# Fitting an antibody to a helical WXG100 protein

The starting design is an antibody Fv lying across the helices of a WXG100 family type VII secretion target from Streptosporangiales.

Target: MPIKHQLLREAAEKEALADTFTRYAKTLAVVFDGIPAQQRGGESYWKGPAAERYQAHAVQLRSQIGNLETGCLATAENLRRRARQLREEAAQAPDPM

Starting design: VH: QVQLQQSDAELVKPGASVKISCKASGYTFTDYDMHWAKQKPEQGLEWIGYIRPFNGGIKYNEKFKGKATLTADKSSSTAYMQLNSLTSEDSAVYFCKRFPPDHWGQGTTLTVSS VL: DIQMTQSPASLSVSVGETVTITCRASENVRKTVAWYQQKQGKSPQLLVYAASNLLDGVPSRFSGSGSGTQYSLKINSLQSEDFGSYYCQHNLFSPVTFGGGTRLEIK

Modelled complex:
């Protein structure tokens, strides 16, 4: 199997996976935007113990979604970097006869 | 390679407005949020806000609402920050950054003087 | 606003030493902490995200840790290229805020 074609195929697979993680991150960003982030003391809004419990859960969920979004995009960046390296290696590899 | 190229340094008078540009290359502009930050030697880094090019979402630090206006032009892969009603307190280096992971522009120095 | 109190403000150390920089948040930031390195005249560069995740390509001598209100960046066996300024940042609530910075200088 030609080394050059193997390197290009592997690069394309990593790029496709990076695109998948990018799509996941866009979905997470939409979910993140939909979680209310309420500032303490500044708004006329729902109050009391039930509101406080809801706020605590929303804060936790926002942090988890935000960290996951960051992780997905960091993974996508890493995959794209590795794909670029493979394409550079492929450019130096001998062509099939 | 990801690159964010910011517009040149600006020297402006108090009360004026300035529009700083940040041209992105080496990635799909609509895949990532564009953030802006202010850096002064004595006060460190301050977050101004972000724009989300894929859906037009914007978030501002309340301190900068009315001071800063964020826009993006998807066709040119360029983000903009307009600063209004400039005072000497607005003199700083301003960065755009893609997030995440972070890639930063080179910075644009704004000097506001009488 | 959540305040990020970073310490020390500056530190003189020798190559090969181990350094720990700390960041205290005024409230629980639930590991939404990033660490940046800024060399003089350059823009900041991300080292750590989500408190403990090292960005690919960052040397393994860097590590982040912490939870709640207390976070740390540790540099084992300091190298000459590690001198510069370091900043923590949270991203839990608007506004995103940075620590005041730590200048790491050669002794």
């Amino acid at each position: 199997m030609p080394i050059k074609h193997q390197l290009l195929r592997e690069a394309a697979e990593k790029e496709a996976l990076a695109d998948t993680f990018t799509r996941y991150a866009k979905t997470l960003a939409v979910v993140f935007d939909g979680i209310p982030a309420q500032q303490r003391g500044g708004e006329s809004y729902w109050k009391g113990p039930a509101a406080e419990r809801y706020q605590a859960h929303a804060v936790q969920l926002r942090s988890q979604i935000g960290n996951l979004e960051t992780g997905c995009l960091a993974t996508a960046e890493n995959l794209r970097r590795r794909a670029r390296q493979l394409r550079e290696e492929a450019a130096q590899a001998p062509d099939p006869m | 390679q990801v690159q964010l190229q910011q517009s040149d340094a600006e020297l402006v008078k108090p009360g004026a407005s300035v529009k700083i540009s940040c041209k992105a290359s080496g990635y799909t502009f609509t895949d990532y949020d564009m953030h802006w930050a202010k850096q002064k030697p004595e006060q460190g880094l301050e977050w101004i806000g972000y724009i989300r090019p894929f859906n037009g979402g914007i978030k501002y630090n309340e301190k900068f609402k009315g001071k800063a206006t964020l826009t993006a032009d998807k066709s040119s892969s360029t983000a903009y920050m307009q600063l209004n009603s400039l005072t000497s307190e607005d003199s700083a280096v301003y960065f755009c950054k893609r997030f995440p992971p972070d890639h930063w522009g080179q910075g644009t120095t704004l000097t506001v003087s009488s | 606003d959540i305040q990020m109190t970073q310490s020390p403000a500056s530190l003189s150390v020798s190559v090969g030493e181990t350094v720990t920089i700390t960041c205290r948040a005024s409230e629980n930031v639930r590991k939404t902490v990033a660490w940046y390195q800024q060399k003089q005249g350059k823009s900041p560069q991300l080292l750590v995200y989500a408190a403990s995740n090292l960005l690919d390509g960052v040397p393994s001598r860097f590590s982040g840790s912490g939870s709640g209100t207390q976070y740390s960046l540790k540099i084992n066996s300091l190298q000459s290229e590690d001198f510069g300024s370091y900043y923590c940042q949270h991203n839990l609530f608007s506004p995103v805020t940075f620590g005041g910075g730590t200048r790491l200088e050669i002794k």

Numbering is sequential along each chain. Antibody residues carry VH or VL, and unprefixed residues belong to the target.

VH D31, VH R52 and VH R98 form salt bridges with K26, D33 and E77, respectively, while CDR-H3 covers T70, L73 and A74. VL reaches A37, V59 and S63. All structures and binding outcomes here come from computation, not experiment.

## 1. What do VH D33S, VH P101L, VL T32L and VL F93Y do?

VH D33 sits near E69, and VH P101 covers L73 and A74. VL T32 touches S63, and VL F93 meets A37 and V59.

Predicted affinity rises, making this mutant the current lead. VH L101 adds E77, VL Y93 adds Q38, and VL L32 keeps S63. VH S33 has no steady contact, but removing the acid plausibly eases repulsion from E69, which now pairs with VH R52.

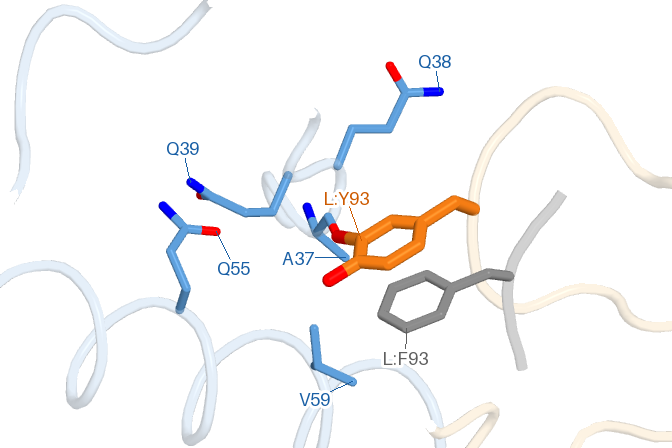
VL F93Y near A37, Q38 and V59, with the old side chain gray, the new orange and target residues blue. The close-ups each come from a single predicted structure, whose polar contacts are dashed; the description keeps to bonds found in a majority of the models.

## 2. How about VH Y32R, VH K59R, VL Y49N and VL Y93V?

VH Y32 touches L73 and hydrogen-bonds to E77, while VH K59 grazes D33. VL Y49 rests on T70, and VL Y93 on A37, Q38 and V59.

The mutant ranks far lower, with no reliable placement. Losing three aromatic rings may remove too much packing surface.

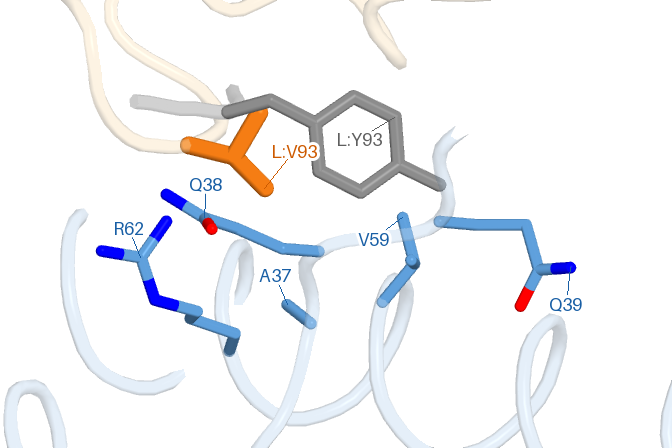
VL Y93V, laid onto the current lead's pose, near A37, Q38 and V59.

## 3. What comes of VH Y32L, VL L32F, VL D56S and VL N91I?

VH Y32 contacts L73 and E77, and VL L32 contacts S63. VL D56 brushes R81, while VL N91 brushes F32 and R62.

The modelled interaction gets weaker. VH L32 keeps only L73, VL F32 still meets S63, and VL S56 and VL I91 lack steady contacts. Lost polar contacts or the bulkier ring could be responsible.

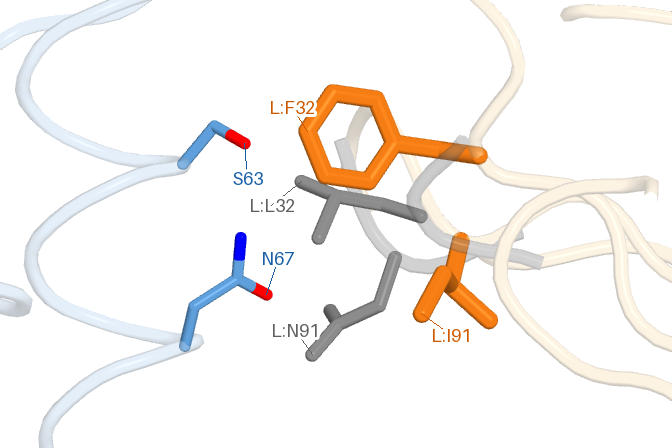
VL L32F and VL N91I, with S63 and N67.

## 4. Where do VH L101A, VL R30S and VL L32M lead?

VH L101 covers L73, A74 and E77. VL R30 touches V59 and hydrogen-bonds to Q60, and VL L32 meets S63.

Predicted affinity falls. VL M32 adds F32 and G66, but VL S30 only skims the target and VH A101 loses steady contact. Alanine is probably too short for that nonpolar patch.

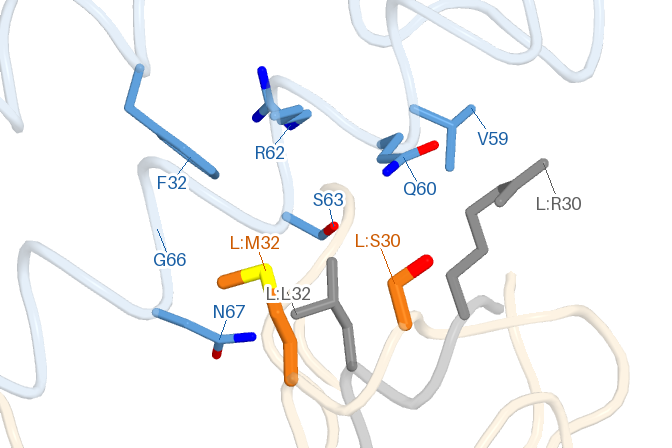
VL L32M and VL R30S near F32, V59, Q60 and S63.

## 5. What happens with VH T30L, VH F54L, VH L101Y and VL L32W?

VH T30 grazes K26, and VH F54 lies against K26 and V30. VH L101 covers the L73 patch, and VL L32 touches S63.

These mutations are expected to hurt badly, and no dependable pose emerges. Large rings may crowd sites that accommodate leucine.

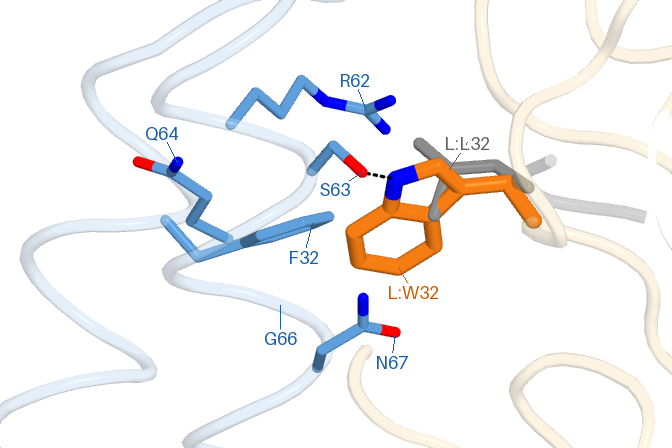
VL L32W near F32, S63, G66 and N67.

## 6. How do VL R30G, VL K31T and VL V96Y fare?

Of the old residues, only VL R30 makes steady contact, with V59 and Q60.

The mutant ranks higher and becomes the current lead. VL G30 makes a backbone hydrogen bond to S63, VL T31 brushes N67, and VL Y96 brushes F32 and R62. Smaller side chains may let CDR-L1 settle closer, since VL L32 now reaches F32.

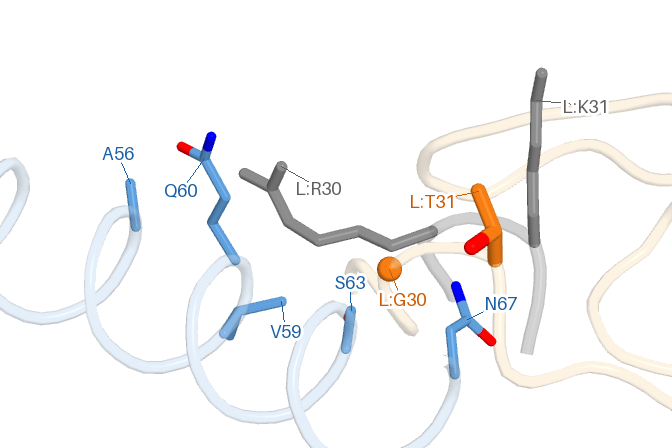
VL R30G and VL K31T near V59, Q60, S63 and N67.

## 7. What about VH D31L, VH F54D and VH L101H?

VH D31 touches T22 and pairs with K26. VH F54 covers K26 and V30, while VH L101 covers T70, L73 and A74.

Predicted affinity falls sharply, and the pose is uncertain. The likely cost is removing a salt-bridging acid while making two hydrophobic side chains polar.

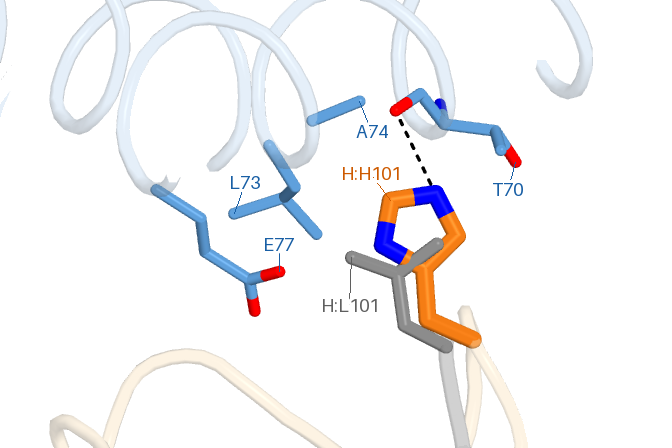
VH L101H near T70, L73, A74 and E77.

## 8. What is the effect of VH Y32V, VH N55E and VL Y93F?

VH Y32 contacts L73 and E77, VH N55 grazes V30, and VL Y93 meets A37, V59 and R62.

The ranking hardly moves, so the current lead stays. VL F93 keeps the same contacts, VH E55 still grazes V30, and VH V32 only skims L73. Neither tyrosine hydroxyl seems essential.

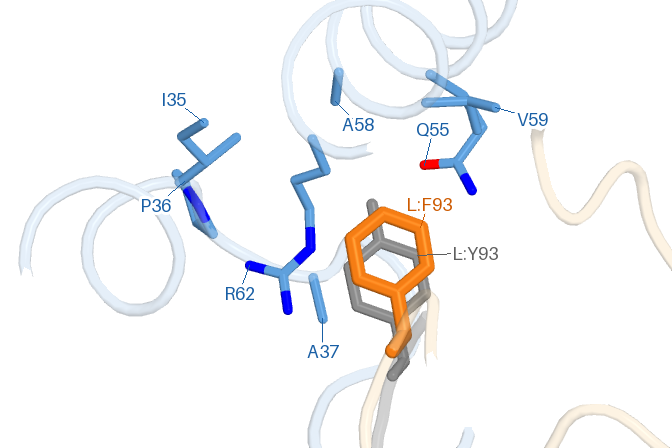
VL Y93F near A37, V59 and R62.

## 9. What follows from VH D102A and VL L92I?

VH D102 has no steady contact. VL L92 touches V59 and R62, with a backbone hydrogen bond to the latter.

The modelled interaction gets stronger, and both mutations carry forward. VL I92 adds S63, and VL N28 now meets V59. VH A102 still lacks steady contact, so contacts cannot explain any contribution from it. Shedding negative charge might suit the acidic stretch around E77.

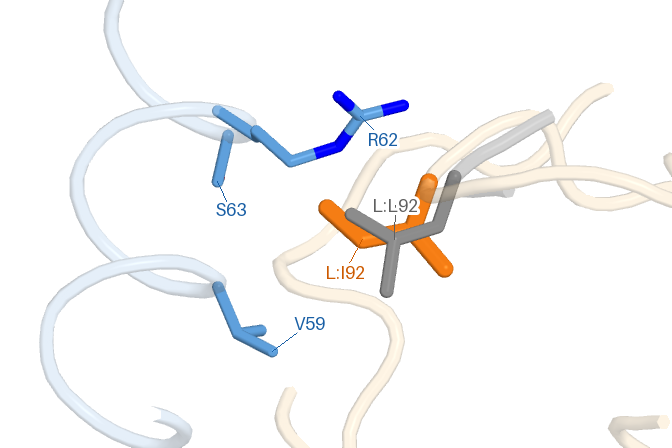
VL L92I near V59, R62 and S63.

## 10. How do VL Y49D and VL P95L compare?

VL Y49, a framework residue, rests on T70, while VL P95 grazes R40.

The pair is expected to hurt. VL D49 only skims T70 and VL L95 brushes Q39, although VL E27 gains contact with Q39. A short acid probably covers T70 less well than a ring.

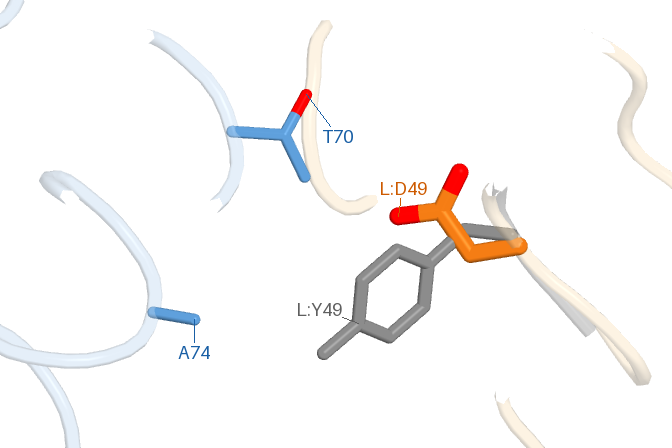
VL Y49D near T70 and A74.

## 11. What do VH P100L, VL N28S and VL Y49R bring?

VH P100 sits on T70 and L73, VL N28 on V59, and VL Y49 on T70.

This mutant ranks lower. VL R49 and VH L100 keep T70, but the latter loses L73, and VL S28 only grazes V59. Neighbouring VH L101 loses T70 and A74, suggesting that the rigid proline helps position CDR-H3.

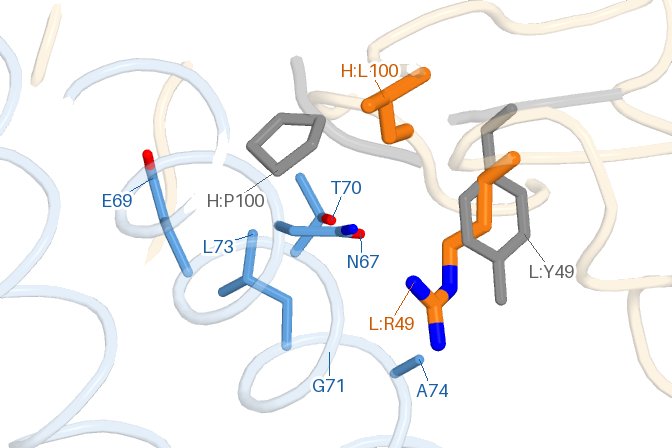
VL Y49R and VH P100L near T70, L73 and A74.

## 12. How does a mutant with VH D31T, VH R98W and VL L32P do?

VH D31 pairs with K26, and VH R98 with E77. VL L32 now nestles against F32, S63, G66 and N67.

The modelled interaction gets much weaker. Both salt bridges vanish, VL P32 keeps only S63, and the backbone hydrogen bond to S63 shifts from VL G30 to VL T31. Lost charge pairing and lost packing probably both contribute.

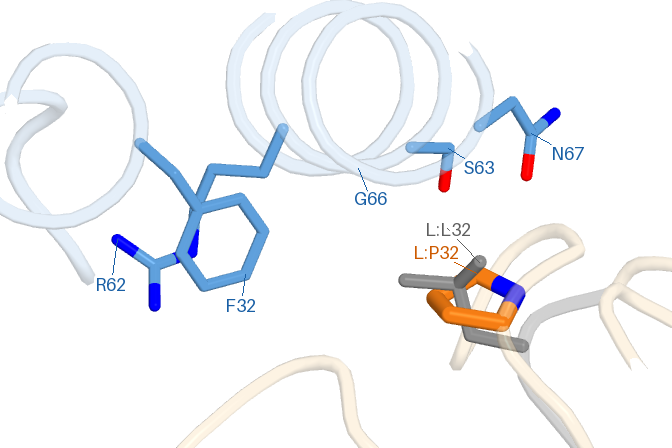
VL L32P near F32, S63, G66 and N67.

## 13. What results from VL T31I and VL I92L?

VL T31 hydrogen-bonds to N67, while VL I92 touches V59, R62 and S63.

Predicted affinity is about level, and the current lead stays. VL L92 preserves the contacts. VL I31 lies against N67 and takes over the backbone bond to S63 from VL G30, apparently an even trade.

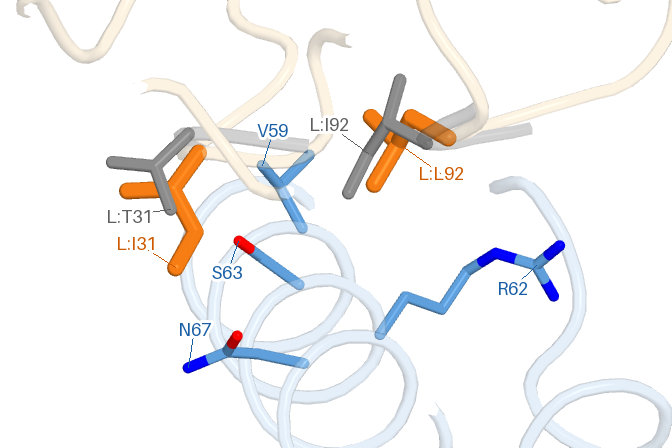
VL I92L and VL T31I near V59, R62, S63 and N67.

## 14. What about VH L101A, VL L32A, VL Y93L and VL Y96P?

VH L101 covers the L73 patch, and VL L32 the surface around S63. VL Y93 meets A37, and VL Y96 brushes F32 and R62.

The mutant ranks far lower. VH A101 and VL P96 lack steady contacts, and VL A32 reaches only S63, though VL L93 adds R62. Trimming both leucines likely sacrifices important packing.

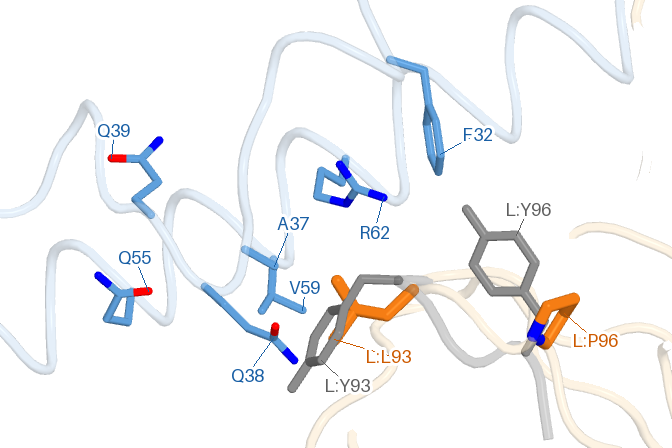
VL Y93L and VL Y96P near F32, A37 and R62.

## 15. How do VH T30E, VH Y32F, VH R98Y and VH L101Y fare?

VH T30 grazes K26, VH Y32 and VH R98 both bond to E77, and VH L101 covers the L73 patch.

Predicted affinity falls steeply. VH F32 touches T22 and L73, while VH E30 and VH Y101 make no steady contact. VH Y98 replaces the salt bridge with a hydrogen bond. That exchange and the lost leucine packing are plausible causes.

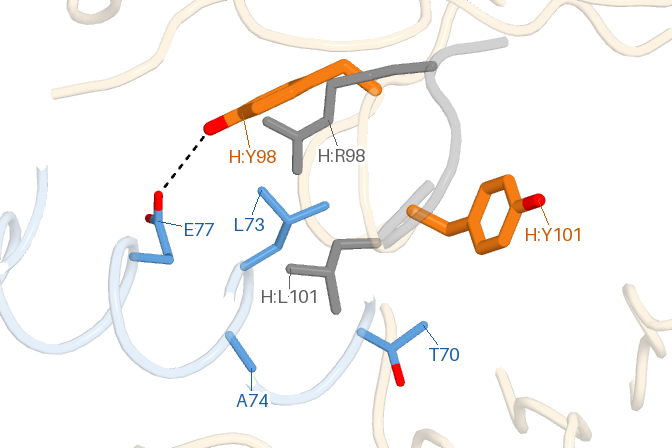
VH L101Y and VH R98Y near T70, L73, A74 and E77.

## What this target wants

Mutant 9 is the overall best, ranking far above the start with a confidently predicted interface. Its VH carries D33S, P101L and D102A, and its VL carries R30G, K31T, T32L, L92I, F93Y and V96Y.

Final design: VH: QVQLQQSDAELVKPGASVKISCKASGYTFTDYSMHWAKQKPEQGLEWIGYIRPFNGGIKYNEKFKGKATLTADKSSSTAYMQLNSLTSEDSAVYFCKRFPLAHWGQGTTLTVSS VL: DIQMTQSPASLSVSVGETVTITCRASENVGTLVAWYQQKQGKSPQLLVYAASNLLDGVPSRFSGSGSGTQYSLKINSLQSEDFGSYYCQHNIYSPYTFGGGTRLEIK

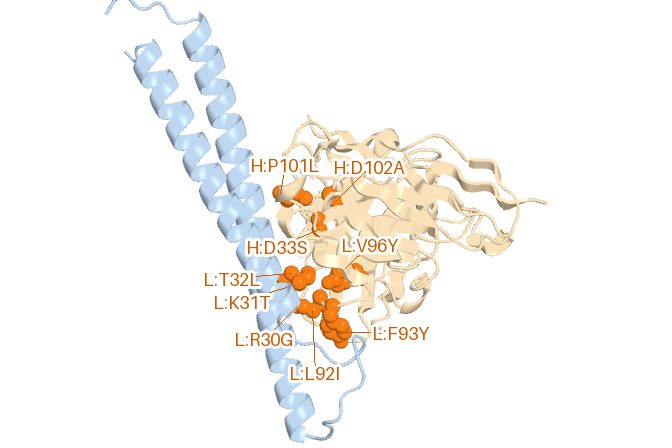
The final complex, with the target pale blue, the binder pale orange and mutated side chains as orange spheres.

Because mutations come in groups, preferences at single positions are inferences. The predictions favor leucine at VH 101, over T70, L73 and A74, and at VL 32, against F32, S63, G66 and N67. Every mutant replacing either leucine ranks lower. VH P100, VH F54 and VL Y49 supply surrounding packing.

They also favor complementary charges: VH D31 for K26, VH R52 for D33 and VH R98 for E77. Near V59 and S63, glycine suits VL 30, and isoleucine or leucine suits VL 92. Either tyrosine or phenylalanine at VL 93 covers A37.

The predictions argue against placing an acid beside E69, breaking the salt bridges, or swapping the two leucines for alanine or bulky rings.